Side chain choices in a helical minibinder against a SnoaL-like domain protein

The target is a SnoaL-like domain-containing protein from Nitrososphaerota, possibly one domain of a longer chain: MNQNIELVKKFYSLFGKQDRAFLELCDDNIEWTVMKNMPNGGTHTGKKAVFDGYFPKLFAKFAEFHVITDEFITADNRVIVFGTYKITSKSKKKFDAPFVHIYTIQDSKIAKFRQYSDTKEIQNAID
The binder is a 78-residue helical minibinder, and this is the starting template: SKEELKEKLFEAYDTALKDKEKLDYLFEDLMEKIKENKDLFSKESIDKLESAYEKREDNFEEVQEELAFLIWVLHFIN

Modelled complex:
Amino acid sequence: MNQNIELVKKFYSLFGKQDRAFLELCDDNIEWTVMKNMPNGGTHTGKKAVFDGYFPKLFAKFAEFHVITDEFITADNRVIVFGTYKITSKSKKKFDAPFVHIYTIQDSKIAKFRQYSDTKEIQNAID
Amino acid sequence: SKEELKEKLFEAYDTALKDKEKLDYLFEDLMEKIKENKDLFSKESIDKLESAYEKREDNFEEVQEELAFLIWVLHFIN
């Protein structure tokens, strides 16, 4: 129905399948902001900084880190996504952390991402 | 184990742009471990890493990119 929601759903689908086609959905200068208390937290700019810099370092901290989306809301050129991170620590303990992801869409591409989450729970899963 | 392979991948990834000689030292052992576990990866992803490594003097960033991809793939395999 909403083209921006479908773009973001497609991004999650491709990302979860490790299909590099998700890069085509992103602006070359994408700004990816995660909370400061995330591993390697802050703002990462550009596809390389995000997908070759931030994510490999994030994944290296956990045995599993999965994004489970629940609800999608649109407002102007933004898509707001509510969900849960399903996290397994290296010692195999399970953690859930709620999140909100906010995508800004410009020219049919993801131009900005901002995350809010329970970073204490995420940090507790690093062992 | 999967965790040991993930650690070796990350070490090479973290080294790739920092210390070219250390990357060369790490890469032989890493490739052996990847091939011992080749069922975890597509042939295409392994071939891309090998190709990037052979051409590394032209683009060490591509080596890091292919290592990052394998870390990502391994992260999603349970």
């Amino acid at each position: 129905m909403n083209q921006n929601i479908e773009l973001v759903k497609k991004f999650y689908s491709l990302f979860g399948k490790q299909d590099r086609a998700f890069l085509e959905l992103c602006d070359d200068n994408i700004e990816w902001t995660v909370m400061k208390n995330m591993p390697n937290g802050g703002t990462h700019t550009g596809k390389k900084a995000v997908f070759d810099g931030y994510f490999p370092k994030l994944f290296a901290k956990f045995a599993e880190f999965h994004v489970i989306t629940d609800e999608f809301i649109t407002a102007d050129n933004r898509v707001i996504v509510f969900g849960t991170y399903k996290i397994t620590s290296k010692s195999k303990k399970k953690f859930d952390a709620p999140f909100v992801h906010i995508y800004t869409i410009q020219d049919s591409k993801i131009a900005k991402f901002r995350q809010y989450s329970d970073t204490k729970e995420i940090q507790n899963a690093i062992d | 184990s999967k965790e040991e392979l993930k650690e070796k991948l990350f070490e090479a990834y973290d080294t790739a742009l920092k210390d070219k000689e250390k990357l060369d030292y790490l890469f032989e052992d890493l490739m052996e471990k990847i091939k011992e576990n080749k069922d975890l990866f597509s042939k295409e992803s392994i071939d891309k890493l090998e190709s990037a490594y052979e051409k590394r003097e032209d683009n060490f960033e591509e080596v890091q990119e292919e290592l990052a991809f394998l870390i990502w793939v391994l992260h999603f395999i349970n």

The site on the target is a mostly greasy surface with charges around it. Phe15, Phe22, Phe51, Phe55, Pro56 and Phe59 supply much of the hydrophobic area, the strand residues Ala63 to Val67 lie along one side, and Arg20, Lys48, Asp52 and Lys57 bring charge. The binder covers it mainly with helix 4, helped by helix 1. In the starting template, the binder's Trp72 and Phe76 sit among the target's phenylalanines, its Glu65 and Glu66 pair with the target's Lys48 and Arg20, and its Tyr13 side chain hydrogen-bonds to the backbone of Asp52 and Gly53. Everything here, structures and binding effects alike, comes from computation; nothing was measured at the bench. Each design below is compared with the current template, which changes only when a design improves on it.

The first design carries four helix 4 substitutions: Glu61Asp, Glu66Gln, Ala68Lys and Ile71Val. Together they are predicted to weaken binding strongly, so the template stays. Before the change, Glu61 rests against the target's Lys48, Glu66 forms a salt bridge with Arg20, and Ala68 and Ile71 both touch Pro56. Afterwards the model offers no trustworthy placement for the binder. Loss of the negative charge facing Arg20 probably contributes, but the four changes can't be separated.

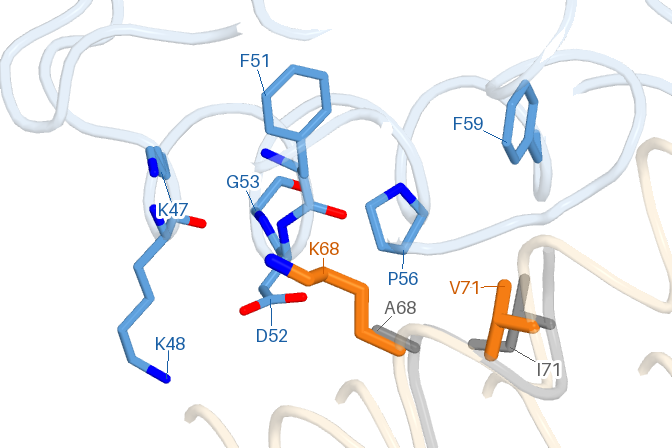
Close-up of Ala68Lys and Ile71Val, with the variant laid onto the earlier design's pose, old side chains in gray, new ones in orange, and target residues including Phe51, Asp52, Pro56 and Phe59 in blue. Each close-up shows one of several predicted models, with close polar atoms joined by dashes; some don't hold up in repeat predictions, and the text doesn't count them.

Next come Phe69Ser and Phe76Met, also on helix 4. Predicted binding is reduced, and the template is kept. Phe69 lies on the target's Gln18 and Arg20, while Phe76 fills a spot between Phe15, Gln18 and Phe59. The new pose is too uncertain to read contacts from. Serine is small and polar, so it likely gives up most of the surface Phe69 covers, though the pair doesn't show how much either substitution costs.

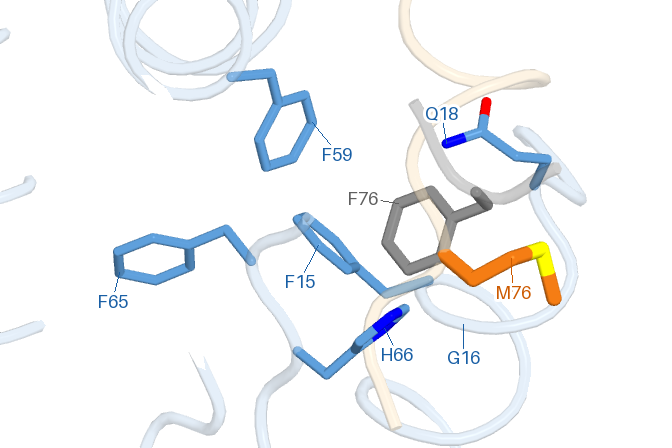
Close-up of Phe76Met, with target residues including Phe15, Gln18, Phe59 and His66.

Glu3Asn is a single substitution on helix 1, at the edge of the interface. Predicted binding is essentially unchanged, and the template stays as it was. Glutamate and asparagine alike make only glancing contact with the target's Ala63 and Lys92. A residue that contributes so little can probably lose its charge cheaply.

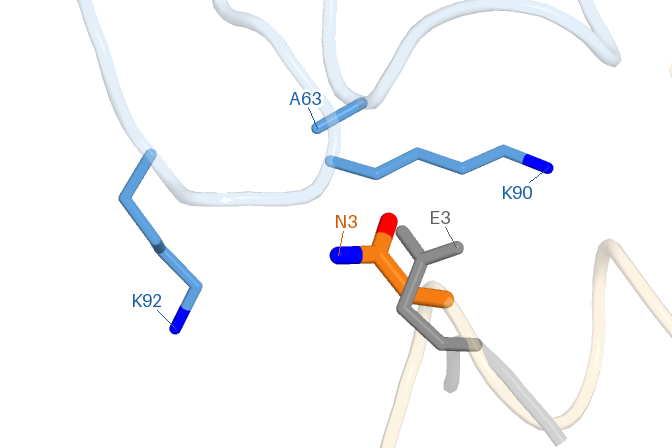
Close-up of Glu3Asn, with target residues Ala63, Lys90 and Lys92.

The following design pairs Tyr13Phe on helix 1 with Phe69Lys on helix 4. It is predicted to destabilize the complex severely, and the template doesn't move. Tyr13 hydrogen-bonds through its side chain to the backbone of Asp52 and Gly53 and also lies against Asp52 and Pro56; Phe69 covers Gln18 and Arg20. No reliable pose replaces these contacts. Phenylalanine keeps the ring but has no hydroxyl, so that hydrogen bond can't be remade, which may be part of the loss.

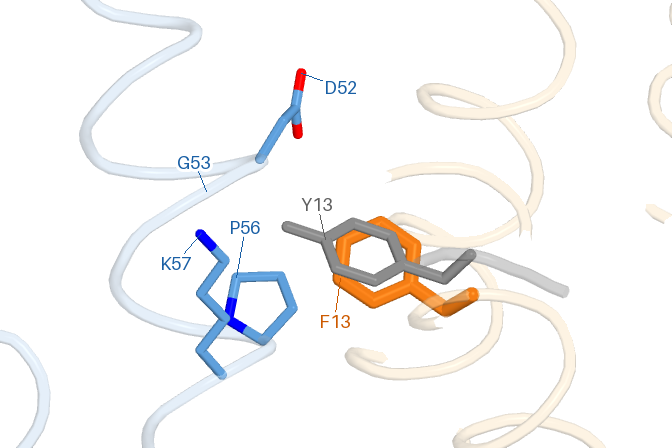
Close-up of Tyr13Phe, with target residues Asp52, Gly53, Pro56 and Lys57.

Gln64His and Trp72Ile, both on helix 4, are tried together. Predicted binding is improved, and this design becomes the new template. Gln64 hardly reaches the target's Lys48, whereas His64 settles against Asp52. Trp72 touches Phe15, Phe22 and Phe59; Ile72 gives up Phe22 but reaches Phe51, Phe55 and Pro56 as well as Phe15 and Phe59. The smaller aliphatic side chain perhaps nestles better among these rings, although the histidine may deserve some of the credit.

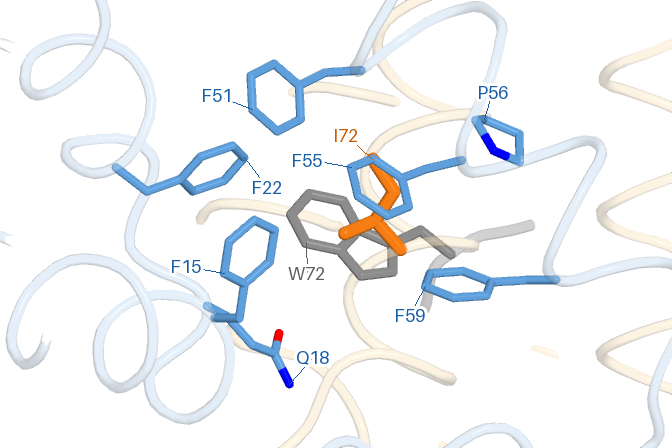
Close-up of Trp72Ile, with target residues including Phe15, Phe22, Phe51, Phe55, Pro56 and Phe59.

On that template, one design combines Phe10Leu, Glu66Asn, Ala68Gly and Phe76Leu. The set is predicted to weaken binding by a large margin, and it is dropped. Phe10 sits on the target's Lys57 and Ala60, Glu66 holds its salt bridge with Arg20, Ala68 touches Asp52, and Phe76 contacts Phe15, Phe59 and Val67. None of this can be traced in the variant, whose modelled position is unreliable. Asparagine has no charge to offer Arg20, a plausible factor among several.

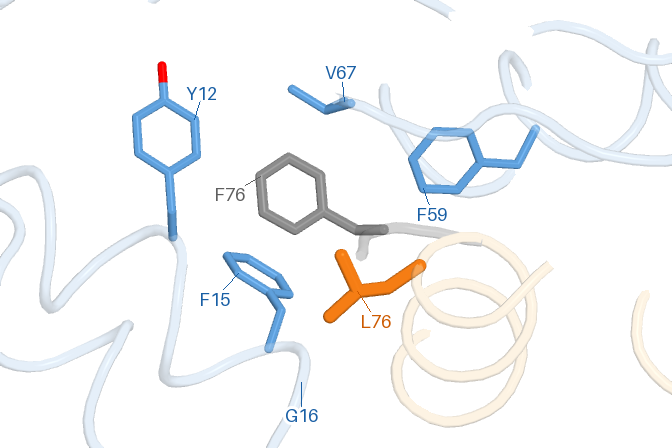
Close-up of Phe76Leu, with the variant laid onto the earlier design's pose and target residues including Phe15, Gly16, Phe59 and Val67.

Tyr13Asn and Ala68Lys go in together next. Again the complex is predicted to be strongly destabilized, so the template is retained. Here Tyr13 hydrogen-bonds to the backbone of Asp52 and rests on Pro56, with Ala68 beside Asp52. A lysine near Asp52 might look attractive on charge alone, yet the model finds no dependable pose. Asparagine is polar but lacks the ring that covers Pro56, which could matter here.

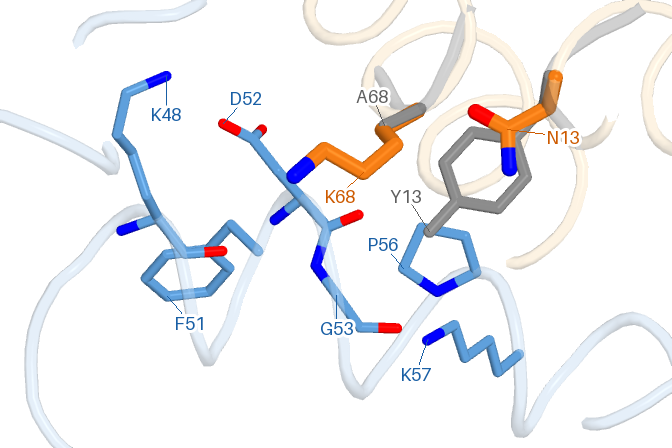
Close-up of Tyr13Asn and Ala68Lys, with the variant laid onto the earlier design's pose and target residues including Lys48, Asp52, Pro56 and Lys57.

What about Lys6Gly with Tyr13Asp, both on helix 1? This pair is predicted to weaken binding greatly, and the template stands. The Lys6 side chain hydrogen-bonds to the backbone of the target's Ala63, and glycine has no side chain to do so. Tyr13 has the same role as in the previous design. Aspartate would also bring a negative charge close to the target's Asp52, a likely source of repulsion, but the two substitutions remain entangled.

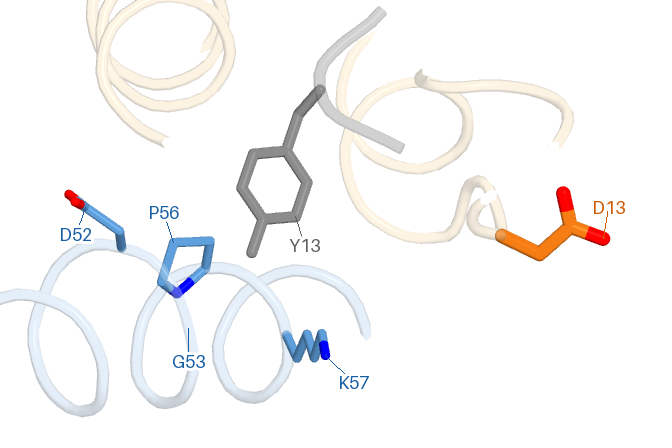
Close-up of Tyr13Asp, with the variant laid onto the earlier design's pose and target residues Asp52, Gly53, Pro56 and Lys57.

Lys48Glu on helix 3 and Phe76Glu on helix 4 form the next pair. Predicted binding is sharply reduced, with no change of template. The binder's Lys48 lies against the target's Arg20 despite their like charges, so glutamate there looks reasonable on paper. Phe76, by contrast, sits among Phe15, Phe59 and Val67, and a charged side chain is a poor match for such greasy surroundings. That is the likelier problem, though the pair can't prove it and the pose is not reliable.

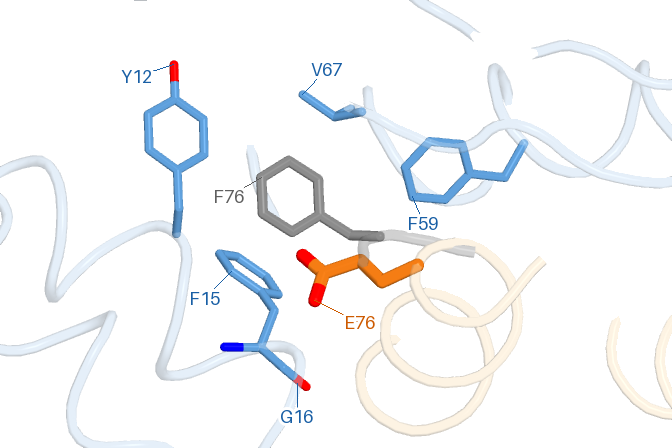
Close-up of Phe76Glu, with the variant laid onto the earlier design's pose and target residues including Phe15, Gly16, Phe59 and Val67.

Phe10Gln is tested alone on helix 1. It is predicted to weaken binding strongly, and the template is unchanged. Phe10 covers the target's Lys57 and Ala60, and the glutamine variant has no pose worth interpreting. With a single substitution the loss belongs to this position: a polar amide probably can't replace the hydrophobic cover of the ring.

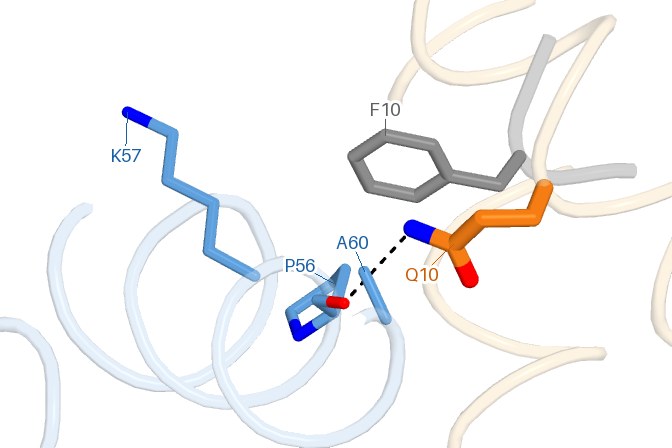
Close-up of Phe10Gln, with target residues Pro56, Lys57 and Ala60.

Phe10Leu, at the same position, is also made alone. Predicted binding is reduced, less drastically than with glutamine, and the template again stays. Leucine keeps the contact with Ala60 but loses the one with Lys57. It is greasy like phenylalanine but smaller and not aromatic, which fits a partial loss.

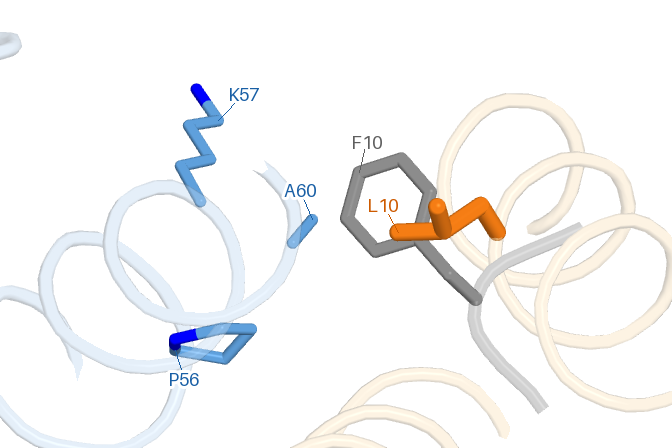
Close-up of Phe10Leu, with target residues Pro56, Lys57 and Ala60.

Four substitutions then arrive at once: Glu3Ile, Tyr13Met, Ile71Met and Asn78Met. The complex is predicted to be destabilized, and the template is kept. In this template Glu3 forms a salt bridge with the target's Lys92, Tyr13 holds the Asp52 backbone and Pro56, Ile71 sits on Pro56, and Asn78 has no lasting contact. The variant's pose is unclear. Methionine can't supply the tyrosine's hydrogen bond, one probable cost among others that can't be resolved.

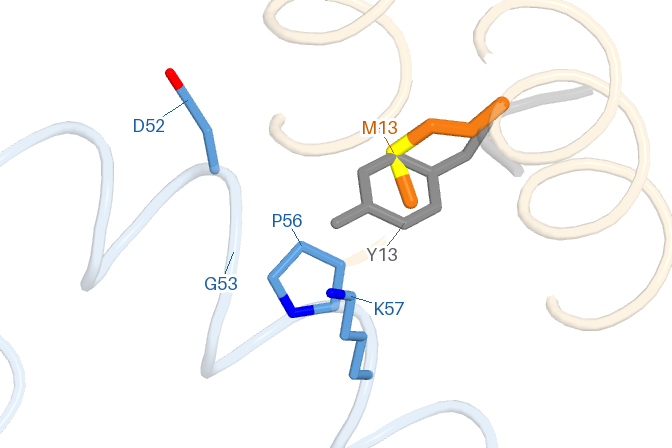
Close-up of Tyr13Met, with the variant laid onto the earlier design's pose and target residues Asp52, Gly53, Pro56 and Lys57.

Another foursome follows: Glu3His, Val73Ile, Phe76Met and Asn78Ala. Predicted binding is improved by a large margin, and this design becomes the template. His3 loses touch with Lys92, Ile73 stays on Gln18 as valine did, and Met76 keeps Phe15, Phe59 and Val67. Ala78 just grazes His66. Elsewhere, His64 now hydrogen-bonds to Asp52 and His75 reaches Ala63. Methionine is flexible and hydrophobic, so it plausibly suits the spot Phe76 held, but these contacts don't fully explain so large a gain, and no single substitution can claim it.

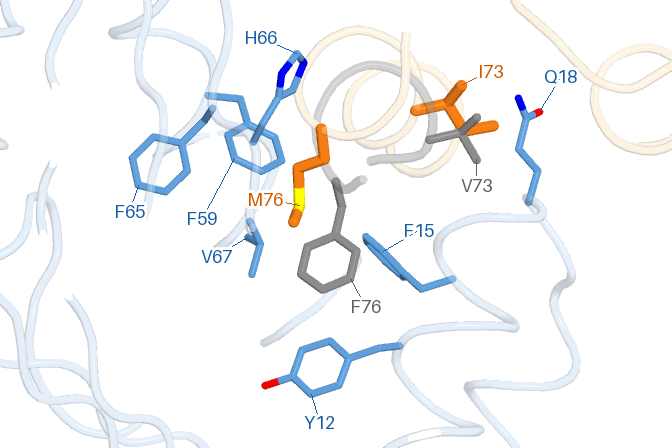
Close-up of Phe76Met and Val73Ile, with target residues including Phe15, Gln18, Phe59, His66 and Val67.

Met76Val and Ile77Gln, neighbors on helix 4, are changed together. They are predicted to weaken binding strongly, and the template stays. Val76 retains Phe15 and Phe59 but loses Val67; Gln77 trades Ile77's contact with Gly16 for faint ones with Gln18 and His66. The His64 hydrogen bond to Asp52 also disappears. Less hydrophobic cover at these two positions is a reasonable explanation, with the shares unknown.

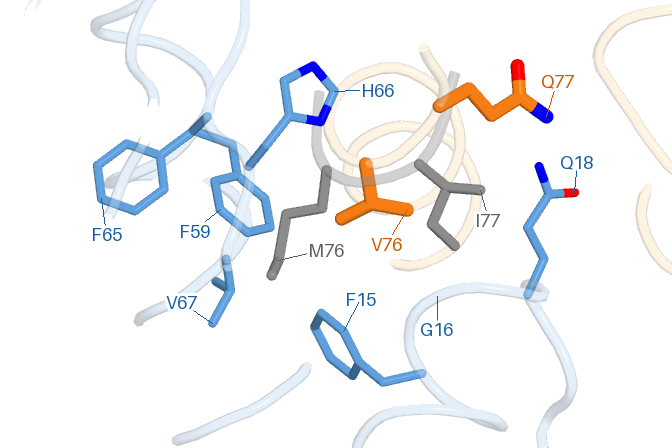
Close-up of Met76Val and Ile77Gln, with target residues including Phe15, Gly16, Phe59 and Val67.

Phe10Gln returns, alone, on the improved template. Predicted binding is reduced, and the substitution is not kept. Both side chains touch Ala60, so the direct contact looks similar, but the hydrogen bonds from His64 to Asp52 and from His75 to the Phe62 backbone are lost. Glutamine's polarity still seems a poor fit for this spot.

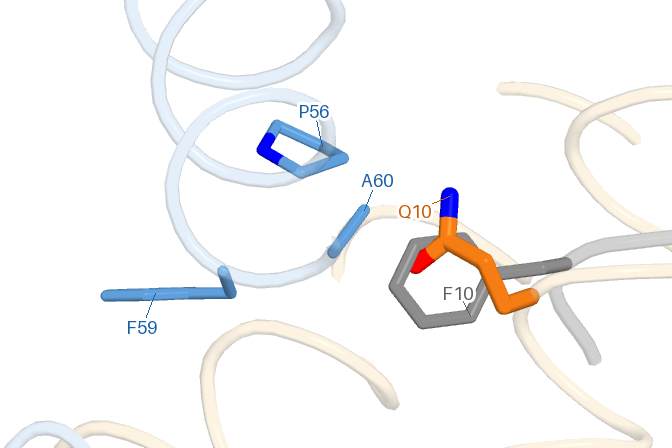
Close-up of Phe10Gln on the newer template, with target residues Pro56, Phe59 and Ala60.

Ile71Leu is a single, seemingly gentle substitution on helix 4. Even so, it is predicted to destabilize the complex badly, and the template holds. Ile71 touches Pro56 and Phe59; Leu71 keeps only Pro56, and the same His64 and His75 hydrogen bonds vanish. The two side chains are equally greasy and similar in size, so their different branching may be what matters.

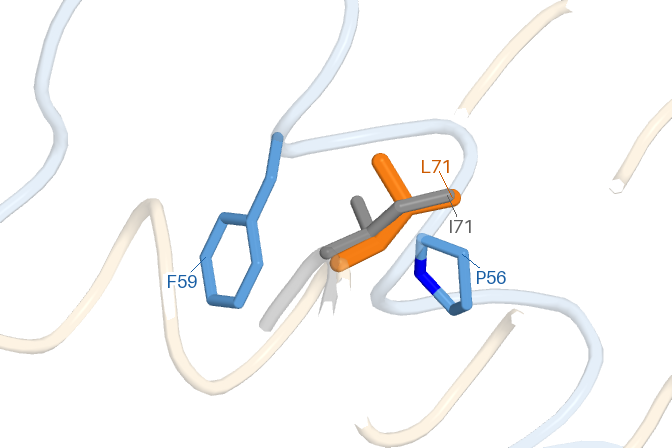
Close-up of Ile71Leu, with target residues Pro56 and Phe59.

Lys48Arg changes one residue on helix 3. Binding is predicted to strengthen, and the design becomes the new template. Lysine and arginine both lie against the target's Arg20, and arginine keeps a like charge close to it, which shouldn't help by itself. Ile77 on helix 4 picks up contacts with Phe15 and Gln18, which may account for some of the gain; the contacts at position 48 don't explain it.

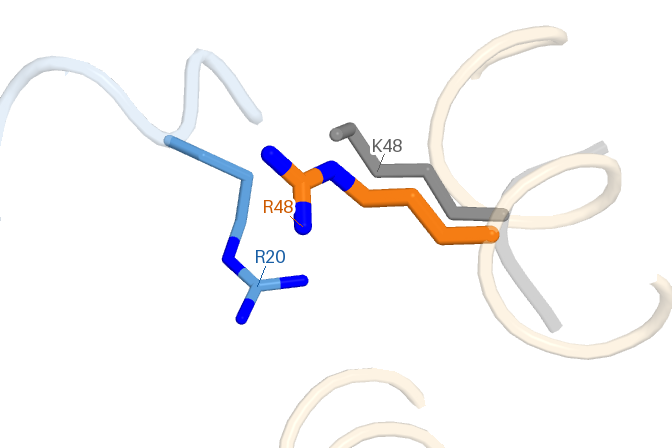
Close-up of Lys48Arg, with target residue Arg20.

Tyr13Phe, His64Glu, Phe69Lys and Ile72Trp are then combined. Predicted binding is greatly reduced, and the template remains. The set removes the Tyr13 hydroxyl, the His64 hydrogen bond to Asp52, the Phe69 cover over Gln18, Arg20 and Phe22, and the Ile72 contacts with Phe15, Phe51, Phe55 and Phe59. The variant has no reliable pose. Glutamate beside Asp52 would likely be repelled, but the blame can't be divided.

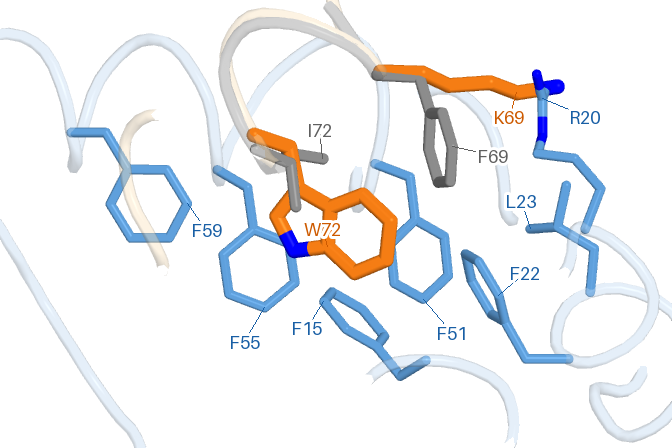
Close-up of Ile72Trp and Phe69Lys, with the variant laid onto the earlier design's pose and target residues including Arg20, Phe22, Phe51, Phe55 and Phe59.

Glu44Pro on helix 3 joins Glu61Gly, Phe69Tyr and Met76Ala on helix 4. The combination is predicted to weaken binding severely, so the template is left alone. Glu44 only brushes Gln18 and Arg20, but Glu61 has a salt bridge with the target's Lys48, Phe69 covers Gln18, Arg20 and Phe22, and Met76 sits on Phe15, Phe59 and Val67. No dependable pose emerges. Proline and glycine both tend to disturb helices, which might hurt here beyond any lost contact.

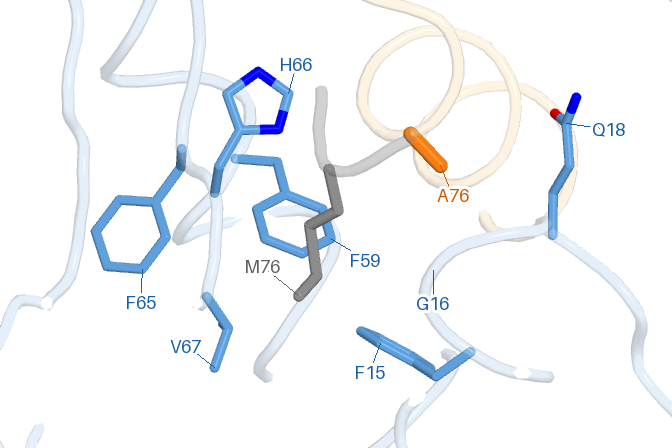
Close-up of Met76Ala, with target residues including Phe15, Gln18, Phe59 and Val67.

The best design overall is therefore the Lys48Arg template, which also carries Glu3His, Gln64His, Trp72Ile, Val73Ile, Phe76Met and Asn78Ala. Its binding is predicted to be much stronger than the starting design's: SKHELKEKLFEAYDTALKDKEKLDYLFEDLMEKIKENKDLFSKESIDRLESAYEKREDNFEEVHEELAFLIIILHMIA

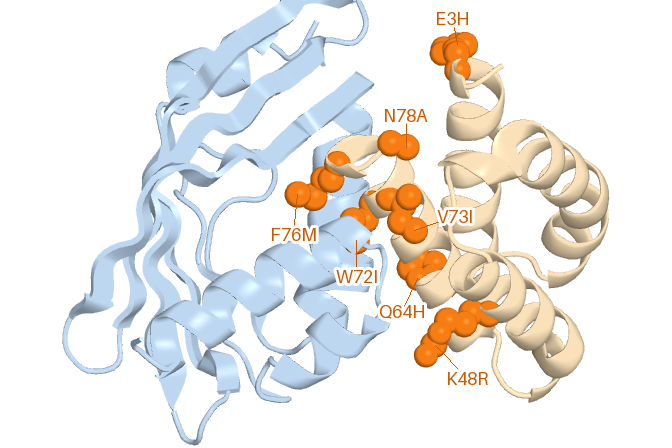
The whole final complex, with the target in pale blue, the binder in pale orange, and the side chains that differ from the start as orange spheres.

What does this target want from a binder? The predictions favor a hydrophobic strip on helix 4 facing its phenylalanines. Ile71 is the clearest case, since leucine alone costs a great deal. Isoleucine at 72 and methionine at 76 both arrive in improving sets, and the replacements tried afterwards at either position all sit in losing ones. Phe69 and Ile77 also appear worth keeping, though they were only changed in company. On helix 1, an aromatic at position 10 is well supported: leucine and glutamine each weaken predicted binding alone. Tyr13 probably needs both ring and hydroxyl, because phenylalanine, asparagine, aspartate and methionine all appear in losing sets, but never alone.

Around that strip, charge should answer charge. Glutamates at 61, 65 and 66 face the target's Lys48 and Arg20, and the sets that alter 61 or 66 all lose; position 65 was never varied. His64 suits Asp52. Position 48 is an exception, where arginine does better than lysine despite the nearby Arg20. Small Ala68 seems preferable to lysine or glycine, again judged only from combinations, while position 3 tolerates asparagine. The things to avoid are polar or charged side chains in the greasy strip, negative charge beside Asp52, and the assumption that a similar residue is a safe swap.